# Antibody variants against an Enterobacteriaceae tail fiber assembly protein

The target was a tail fiber assembly protein from Enterobacteriaceae, or possibly one domain of it.

Target sequence: MFKDGAVIKRIYTADEQQQQAESQKAALLSEAESVIQPLERAVRLNMATDEERSRLEAWERYSVLVSRVDPGKS

The site was largely helical, with hydrophobic side chains lying among charged and polar ones. The binder was an antibody Fv made of heavy chain (HC) and light chain (LC) variable domains.

Starting design: VH: QVQLVQSGAEVKKPGASVKVSCKASGYIFIAYAINWMRQAPGQGLEWMGWILAFIDETKYADKFQGRVTFTLDTSISTAYMELSRLRSDDTAVYYCARQSLAHLNLDYWGQGTLVTVSS VL: DVVMTQSPLSLPVTLGQPASISCRSSQSLVDPFGNTFLHWYLQKPGQSPQLLIYKVSNRFSGVPDRFSGSGSGTDFTLKISRVEAEDVGVYYCMQSYQTPYTFGQGTKLEIK

Co-folded model of the target and the binder:
């Protein structure tokens, strides 16, 4: 039993690294969805301004690009 | 763990150029912007501009327009800032920072790169 | 350009006591969707700035709950409920509502 002063270097396994990357990607897509949903609703209901339509398109493109990232290759 | 590691300190003469690198790790590089700031000795923070990784688009503060260039190498998750026609008042610590596109905050910063411009 | 004005610029505080820092913007930082792009950073001596609070009141990961932010539109406040020795440094507010992004002048917090 070792109690004293040793610095243990953190070593991430390949599985842990992959799960962290998948988690990050999921969080980014979730953030994007939270921005997209109200804008999408405004467009669907014909209540969107030109600015809201432009913002929706930009975020949809962002979401598509992020969704295509291979999380193992960040 | 998100990390931004910058290149080492530089000493330059007036009229020269400097290129500072910012190597990113621990996150999806293209999903964020990289912002560049500087801080002259004993002074506050000054924003220089940003580069959007996912579409390689830049914005420069007017003060630096024409003298600064931001570039990326996405294959190695690295951002670069090049400042030309250096003068003594460009002496500062230069920082890169990651910007969330959802919040537009600067959540993780590099360690800083001291650039000294002296004759 | 949006001018960010901090007060006080120097803030000596007794350990364990509260501290409050004001930040004012020359124009509203609220976008058409209700987001307010005002953030707080701490630069400890010899270190890079670190994010404390984003979008007025959201505490960044790992930031102790003794830090809180509040405000609206153009008038913002950072509060520390009980100042600790590790809180020493320069505090900056920053707006990212419009380019150029701008910082306040900084508030130097010291233990007296």
């Amino acid at each position: 039993m070792f109690k004293d002063g040793a610095v243990i270097k953190r070593i991430y396994t390949a599985d842990e690294q992959q799960q962290q990357a998948e988690s990050q990607k999921a969080a980014l897509l979730s953030e994007a969805e939270s921005v997209i949903q109200p804008l999408e609703r405004a467009v669907r209901l014909n209540m969107a301004t030109d600015e809201e339509r432009s913002r929706l398109e930009a975020w949809e493109r962002y979401s598509v690009l992020v969704s295509r990232v291979d999380p193992g290759k960040s | 763990q998100v990390q931004l590691v910058q290149s080492g300190a530089e000493v330059k003469k007036p009229g020269a150029s400097v290129k500072v690198s910012c190597k990113a790790s621990g996150y999806i590089f293209i999903a964020y912007a990289i912002n560049w700031m500087r801080q002259a000795p004993g002074q506050g923070l000054e924003w220089m501009g940003w580069i959007l990784a996912f579409i390689d688009e830049t914005k420069y503060a007017d003060k630096f327009q024409g003298r600064v260039t931001f570039t990326l190498d996405t294959s190695i998750s690295t951002a670069y800032m090049e400042l030309s026609r250096l003068r003594s008042d460009d002496t500062a610590v230069y920082y890169c920072a990651r910007q969330s596109l959802a919040h537009l905050n600067l959540d993780y910063w590099g360690q800083g790169t001291l650039v000294t411009v002296s004759s | 350009d949006v001018v960010m004005t901090q007060s006080p610029l120097s803030l000596p505080v007794t350990l364990g006591q509260p501290a409050s820092i004001s930040c004012r913007s020359s124009q509203s930082l609220v976008d058409p969707f209700g987001n307010t792009f005002l953030h707080w950073y701490l630069q400890k001596p010899g270190q890079s700035p670190q994010l404390l609070i984003y979008k007025v009141s959201n505490r960044f990961s790992g930031v102790p709950d003794r830090f809180s932010g509040s405000g609206s539109g153009t008038d913002f406040t950072l509060k520390i409920s009980r100042v600790e020795a590790e809180d020493v440094g320069v505090y900056y507010c920053m707006q990212s509502y419009q380019t150029p992004y701008t910082f306040g002048q900084g508030t130097k917090l010291e233990i007296k």

Numbering runs sequentially along each chain, without an antibody numbering scheme. All structures were predicted, and each outcome came from comparing those modelled interfaces, with nothing measured. The starting design served as the first lead.

## HC CDR1 and CDR3 around target L28 and E31

In the candidate with Y to M at HC position 32, predicted recognition of the target was poorer than in the current lead. The tyrosine had rested against target L28, whereas the methionine variant could not be placed reliably on the target. A flexible chain may have been a poor substitute for the broad aromatic ring.

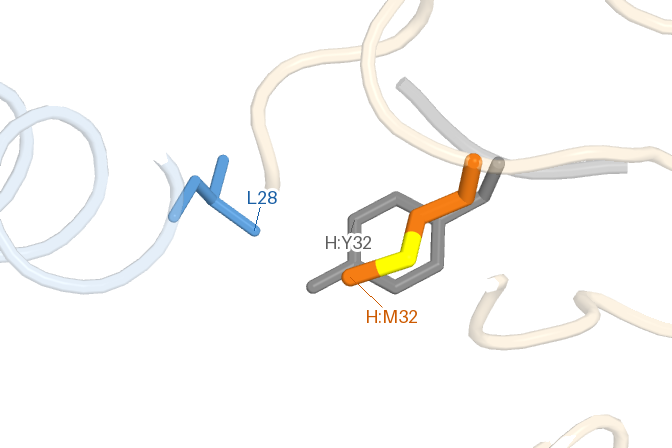
Y to M at HC position 32 is shown near target L28, with the old side chain in gray, the new one in orange and the target in blue. Only one of the repeated predictions is pictured each time, with dashes for its possible hydrogen bonds; the discussion ignores those that don't recur across predictions.

With S to R at HC position 100, predicted affinity was higher, and this candidate became the current lead. Serine had made no consistent contact, while the longer, positively charged arginine lay against target E31 and formed a salt bridge with it. That pairing apparently outweighed the loss of HC A31's contact with target L28 and of the salt bridge between LC D31 and target R55.

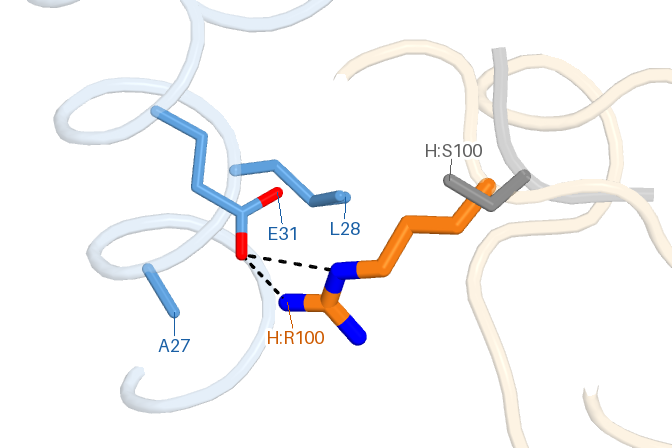
S to R at HC position 100 is shown with target A27, L28 and E31.

Upon mutation of Y to K at HC position 27 and Y to R at HC position 32, the complex was predicted to form far less readily. HC Y27 had only grazed target Q24 and S74, while HC Y32 had covered target L28. No dependable arrangement emerged for the variant. A charge beside leucine was a plausible liability, but neither mutation was tested alone.

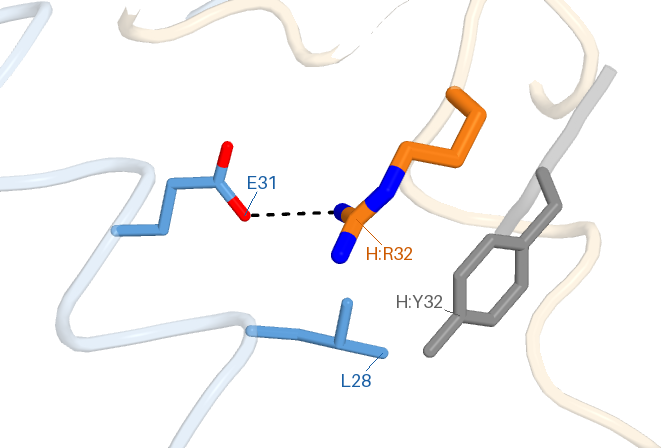
Y to R at HC position 32 is shown with target L28 and E31.

Our model estimated that I to L at HC position 28, together with L to I at HC position 101, greatly diminished binding. In the current lead, HC I28 touched target K25 and V69, and HC L101 sat against target W59 and Y62. The variant's placement was uncertain. Both mutations preserved size and hydrophobicity, suggesting that side-chain branching mattered at one or both positions.

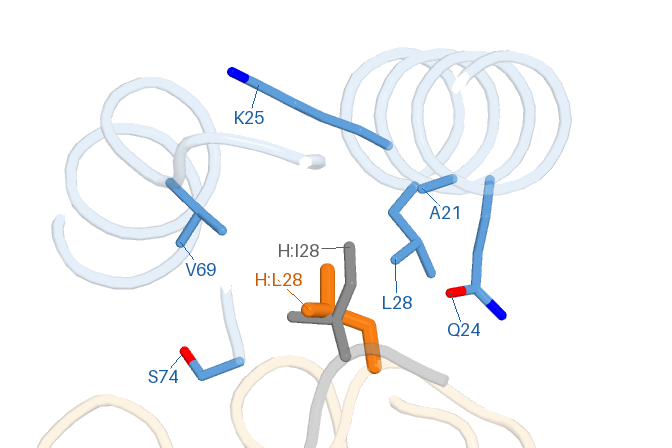
I to L at HC position 28 is shown with target residues including Q24, K25 and V69.

## The HC loops around target Y62 and E31

In the candidate with F to I at HC position 54 and I to L at HC position 55, predicted recognition was greatly improved, making it the current lead. HC I54 kept the phenylalanine's contacts with target Y62 and L65 and added V66. Position 55, previously just brushing target R61, now nestled against R61 and Y62.

Elsewhere, the salt bridge from LC D31 to target R55 returned, while HC I28 and I30 left target V69 and HC A31 lost its packing against target Y62. The new aliphatic pair probably fitted this helix better, although the benefit could not be divided between them.

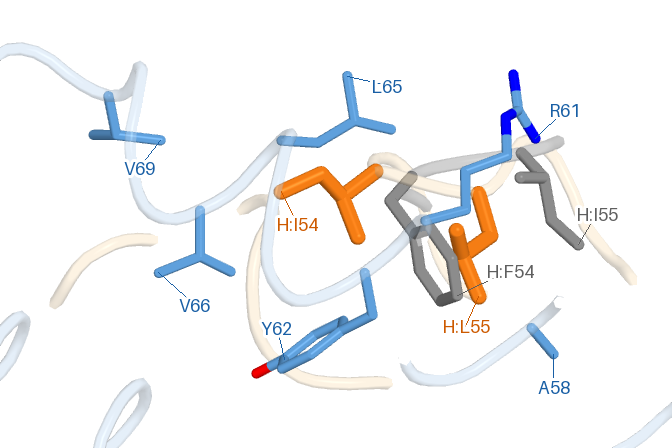
F to I at HC position 54 and I to L at HC position 55 are shown with target residues including R61, Y62, L65 and V66.

With G to I at HC position 26 and A to F at HC position 102, predicted affinity was lower than that of the current lead. Position 26 still only skimmed target Q24, and HC F102 added target V35 to the existing E31 contact. HC Y27 gained contacts with target Q17 and Q20, including a hydrogen bond to Q20, while LC F33 lost target P38. These changes, mostly gains, did not explain the decline.

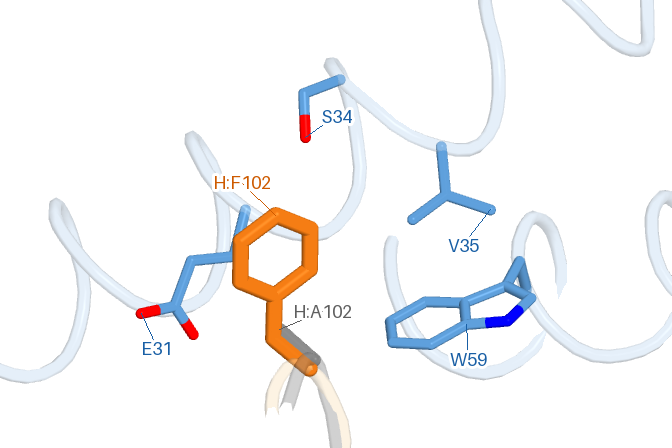
A to F at HC position 102 is shown with target E31, S34, V35 and W59.

Upon mutation of I to T at HC position 54, the complex was expected to form less readily. Threonine retained target Y62 but gave up L65 and V66, and renewed contact between HC I30 and target V69 did not compensate. The smaller, more polar side chain seemed unable to cover this hydrophobic patch.

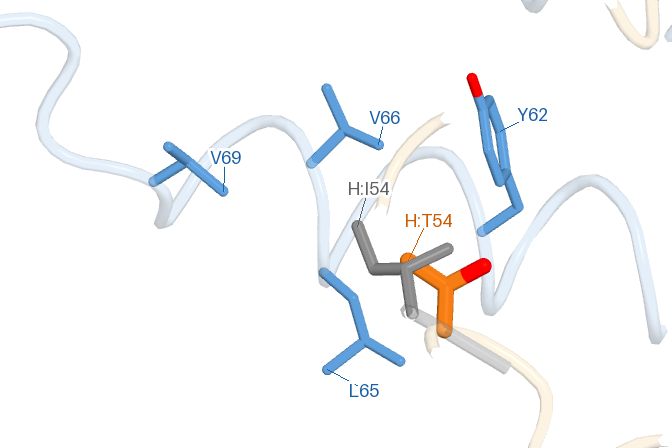
I to T at HC position 54 is shown with target Y62, L65, V66 and V69.

Our model estimated that A to M at HC position 31 diminished binding. Methionine kept alanine's backbone hydrogen bond to target Y62 and also reached Q24, K25, L28 and V66. HC I28 shifted from target K25 to A21, HC Q1 met target Y12, and HC R100 met target L28. The added bulk may have disturbed the fit of the surrounding loop.

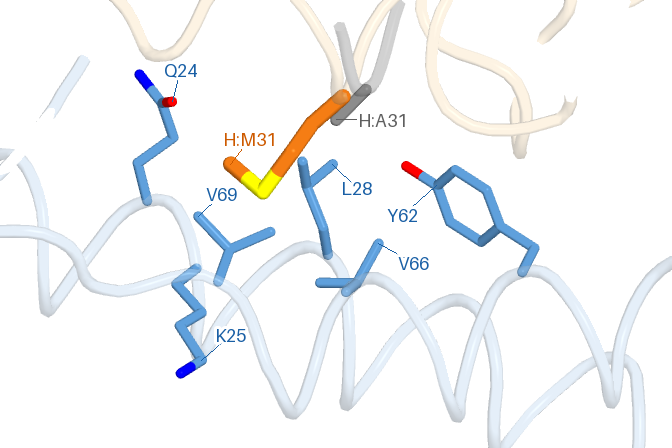
A to M at HC position 31 is shown with target residues including K25, L28, Y62 and V66.

## Contacts across the two chains

In the candidate with I to M at HC position 54 and F to K at LC position 33, predicted recognition was far poorer than in the current lead. Methionine preserved the contacts with target Y62, L65 and V66, and HC I28 regained target V69. LC F33 had lain against target P38 and L39, whereas lysine kept only P38 and brought a positive charge near target R55. Repulsion and lost hydrophobic contact were likely contributors, though the methionine could not be excluded.

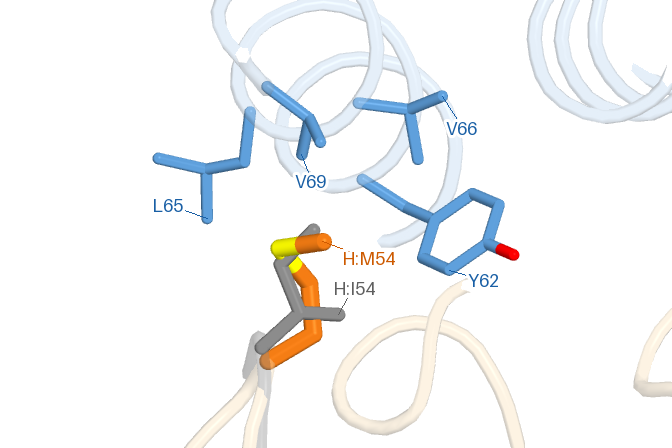
I to M at HC position 54 is shown with target Y62, L65, V66 and V69.

With I to W at HC position 30 and Y to V at HC position 32, predicted affinity was much lower. HC I30 had been in marginal contact with target V69, and HC Y32 had leaned on target Q24 and L28. The variant's modelled complex was too uncertain to interpret. This matched the other replacements of HC Y32, although the bulky tryptophan may also have interfered.

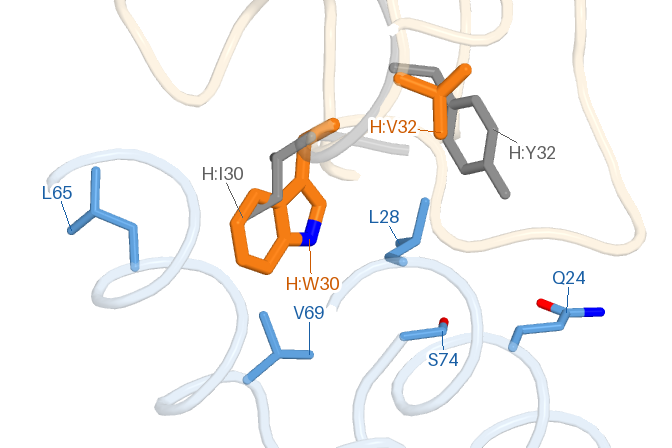
I to W at HC position 30 and Y to V at HC position 32 are shown with target residues including Q24, L28 and V69.

Upon mutation of A to Y at HC position 102 and H to R at HC position 103, the complex was predicted to form about as readily, and the current lead was retained. Tyrosine kept alanine's contact with target E31, reached V35 and hydrogen-bonded to S34. Arginine, like histidine, hardly engaged target E31. The added contacts brought no clear net benefit.

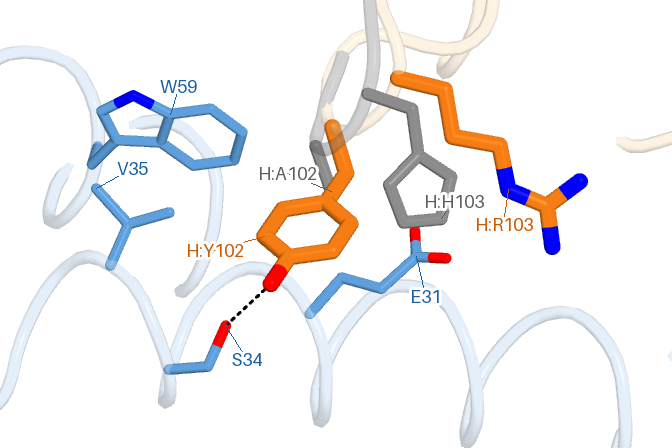
A to Y at HC position 102 and H to R at HC position 103 are shown with target E31, S34, V35 and W59.

## Along the target helix from Q24 to E31

Our model estimated that A to Y at HC position 31 sharply diminished binding. The backbone hydrogen bond to target Y62 survived, and the ring pressed against target Q24, K25, L28, V66 and V69. HC L55 gained a backbone hydrogen bond to target R61, but HC I28 again lost target K25. Alanine outranked methionine and tyrosine alike, suggesting limited room at this position.

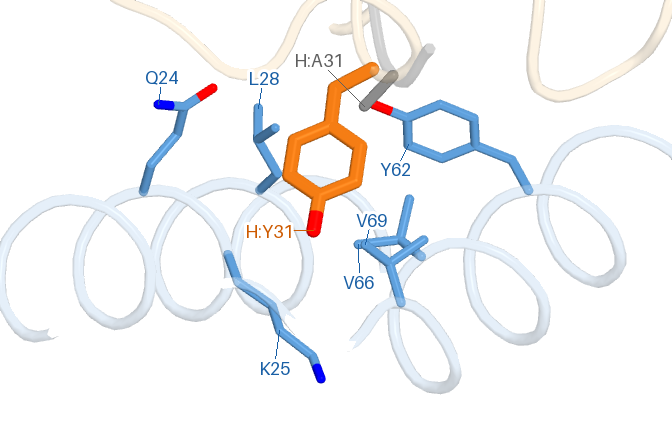
A to Y at HC position 31 is shown with target residues including K25, L28, Y62 and V66.

In the candidate with I to V at HC position 28 and I to K at HC position 54, predicted recognition was far poorer. HC I28 had contacted target Q24 and K25, with a backbone hydrogen bond to Q24, and HC I54 had covered target Y62, L65 and V66. No trustworthy geometry was obtained for the variant. Either the shorter valine or a charge on the hydrophobic patch could have been responsible.

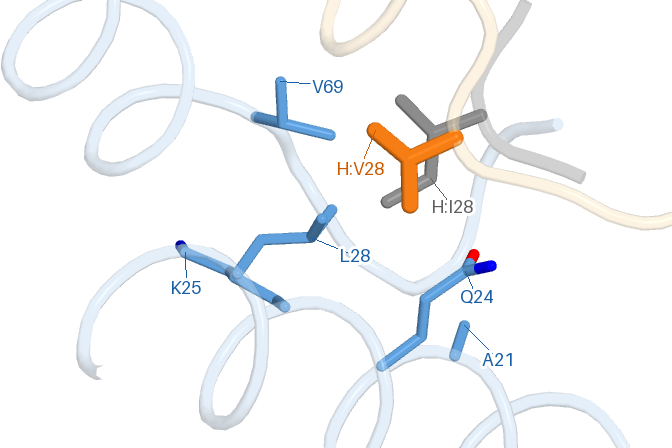
I to V at HC position 28 is shown with target residues including Q24, K25 and V69.

With R to T at HC position 100, predicted affinity was far lower than that of the current lead. The salt bridge to target E31 disappeared, and threonine found no lasting partner. Like the original serine, it was short and uncharged, supporting the inference that this position benefited from reach and positive charge.

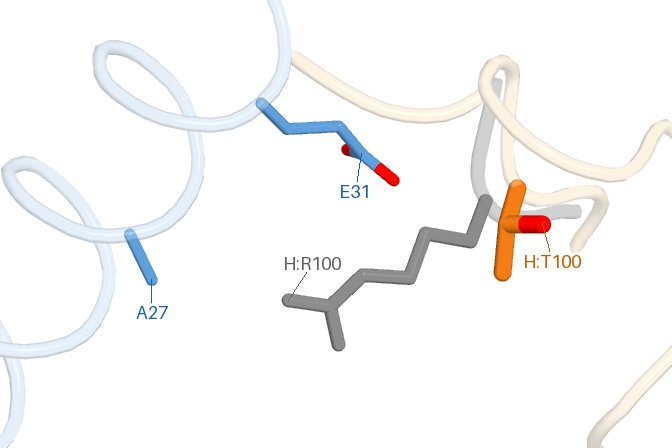
R to T at HC position 100 is shown with target A27 and E31.

Upon mutation of Y to Q at HC position 27 and H to E at HC position 103, the complex was expected to form less readily. Glutamine engaged target Q24 more closely than tyrosine had, but glutamate lost histidine's faint contact with target E31, and HC A102 also left E31. HC I28 gained target V69, and LC F33 exchanged target P38 for E52 and R55. An acidic side chain may have been unfavorable near target E31, but its effect was not isolated.

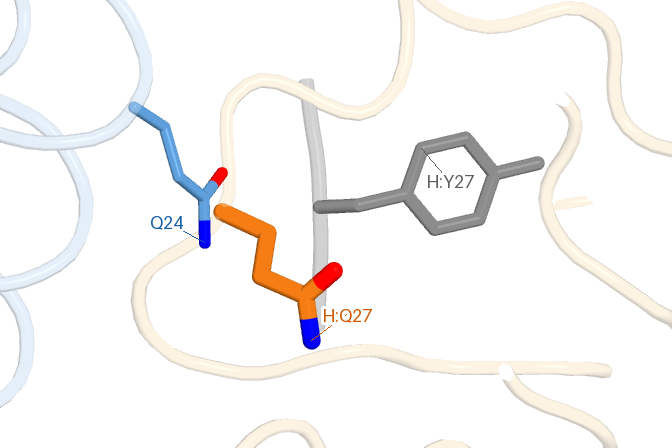
Y to Q at HC position 27 is shown with target Q24.

## LC CDR1 around target L39, E52 and R55

Our model estimated that P to G at LC position 32, with V to A at LC position 56, boosted binding, and both mutations entered the current lead. Position 32 only grazed target E52 before and after, and position 56 had no stable contact in either form. Neighboring LC F33 gained contact with target E52. Glycine may have let the loop settle differently, but the contacts did not establish which mutation helped.

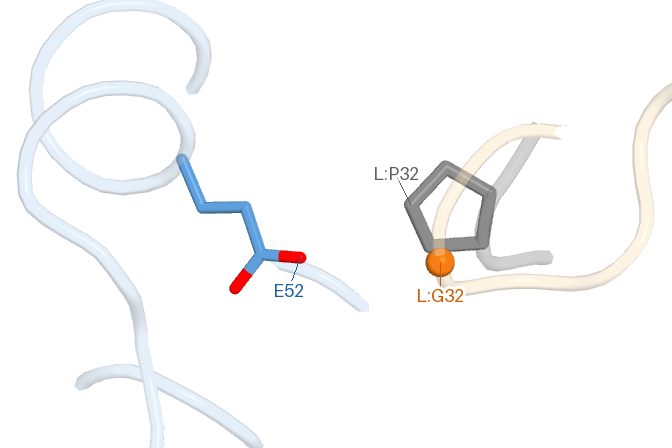
P to G at LC position 32 is shown with target E52.

In the candidate with L to Y at HC position 55 and F to Y at LC position 33, predicted recognition was poorer than in the current lead. HC Y55 stayed against target R61 but traded packing with Y62 for hydrogen bonds to the backbone of target A58 and Y62. LC Y33 kept target P38 and L39, and its E52 contact became a hydrogen bond. HC I28 gained target V69, HC I54 lost target V66, and the salt bridge from LC D31 to target R55 broke. The new hydrogen bonds apparently did not repay those losses.

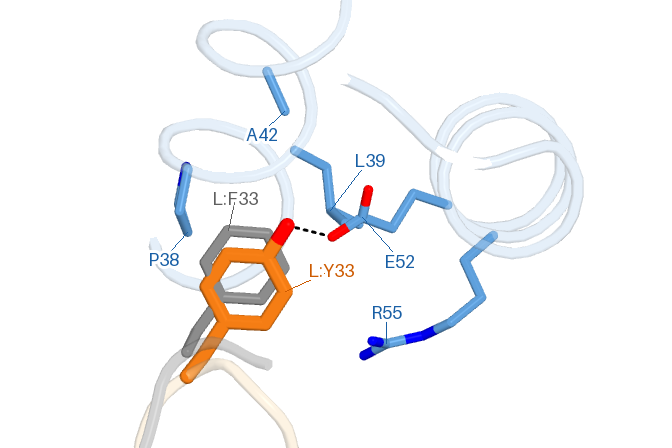
F to Y at LC position 33 is shown with target residues including P38, L39, E52 and R55.

With L to Y at HC position 101 and F to Q at LC position 33, predicted affinity was lower. Tyrosine contacted target W59 and Y62 as leucine had, and HC A102 also reached W59. Glutamine kept target L39 and hydrogen-bonded to R55, but lost P38 and E52. Removal of the LC ring was a plausible cause, as was extra bulk at HC position 101.

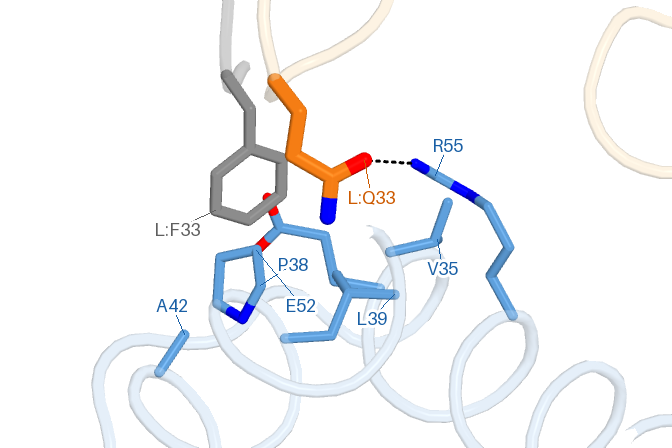
F to Q at LC position 33 is shown with target residues including P38, L39, E52 and R55.

## The whole interface

The best design combined F to I at HC position 54, I to L at HC position 55, S to R at HC position 100, P to G at LC position 32 and V to A at LC position 56. Its predicted binding was far better than that of the start, and its interface was modelled with confidence.

Final design: VH: QVQLVQSGAEVKKPGASVKVSCKASGYIFIAYAINWMRQAPGQGLEWMGWILAILDETKYADKFQGRVTFTLDTSISTAYMELSRLRSDDTAVYYCARQRLAHLNLDYWGQGTLVTVSS VL: DVVMTQSPLSLPVTLGQPASISCRSSQSLVDGFGNTFLHWYLQKPGQSPQLLIYKASNRFSGVPDRFSGSGSGTDFTLKISRVEAEDVGVYYCMQSYQTPYTFGQGTKLEIK

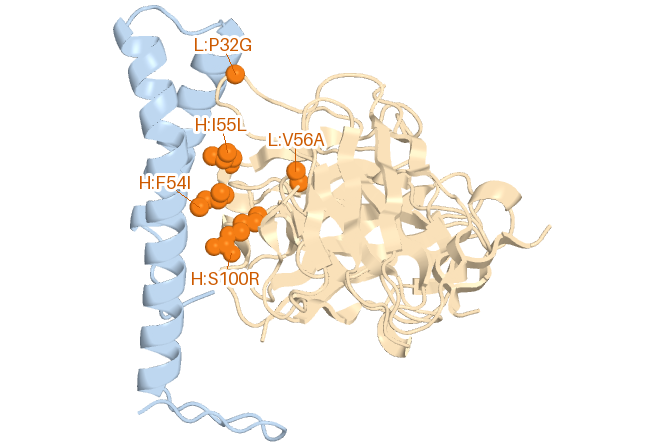
The final complex is shown with the target in pale blue, the binder in pale orange and the side chains that differ from the start as orange spheres.

The predictions favored closely fitted hydrophobic side chains supported by complementary charges. Aliphatic HC I54 and L55 covered target R61, Y62, L65 and V66, with HC L101 against target W59 and Y62. Single mutations gave the clearest support for a long, positive side chain at HC position 100 opposite target E31, a hydrophobic one at HC position 54, a small one at HC position 31, and tyrosine at HC position 32 against target L28.

Paired mutations pointed more tentatively to isoleucine at HC position 28 beside target Q24 and K25, and to phenylalanine at LC position 33 against target P38, L39 and E52. The salt bridge from LC D31 to target R55 completed the interface, along with backbone hydrogen bonds from HC G26 and I28 to target Q24 and from HC A31 to target Y62.

The predictions disfavored bulk at HC position 31, loss of HC Y32 or R100, and candidates with polar or charged side chains at HC position 54 or LC position 33. Extra contacts alone were a poor guide to predicted binding, particularly when existing ones were displaced.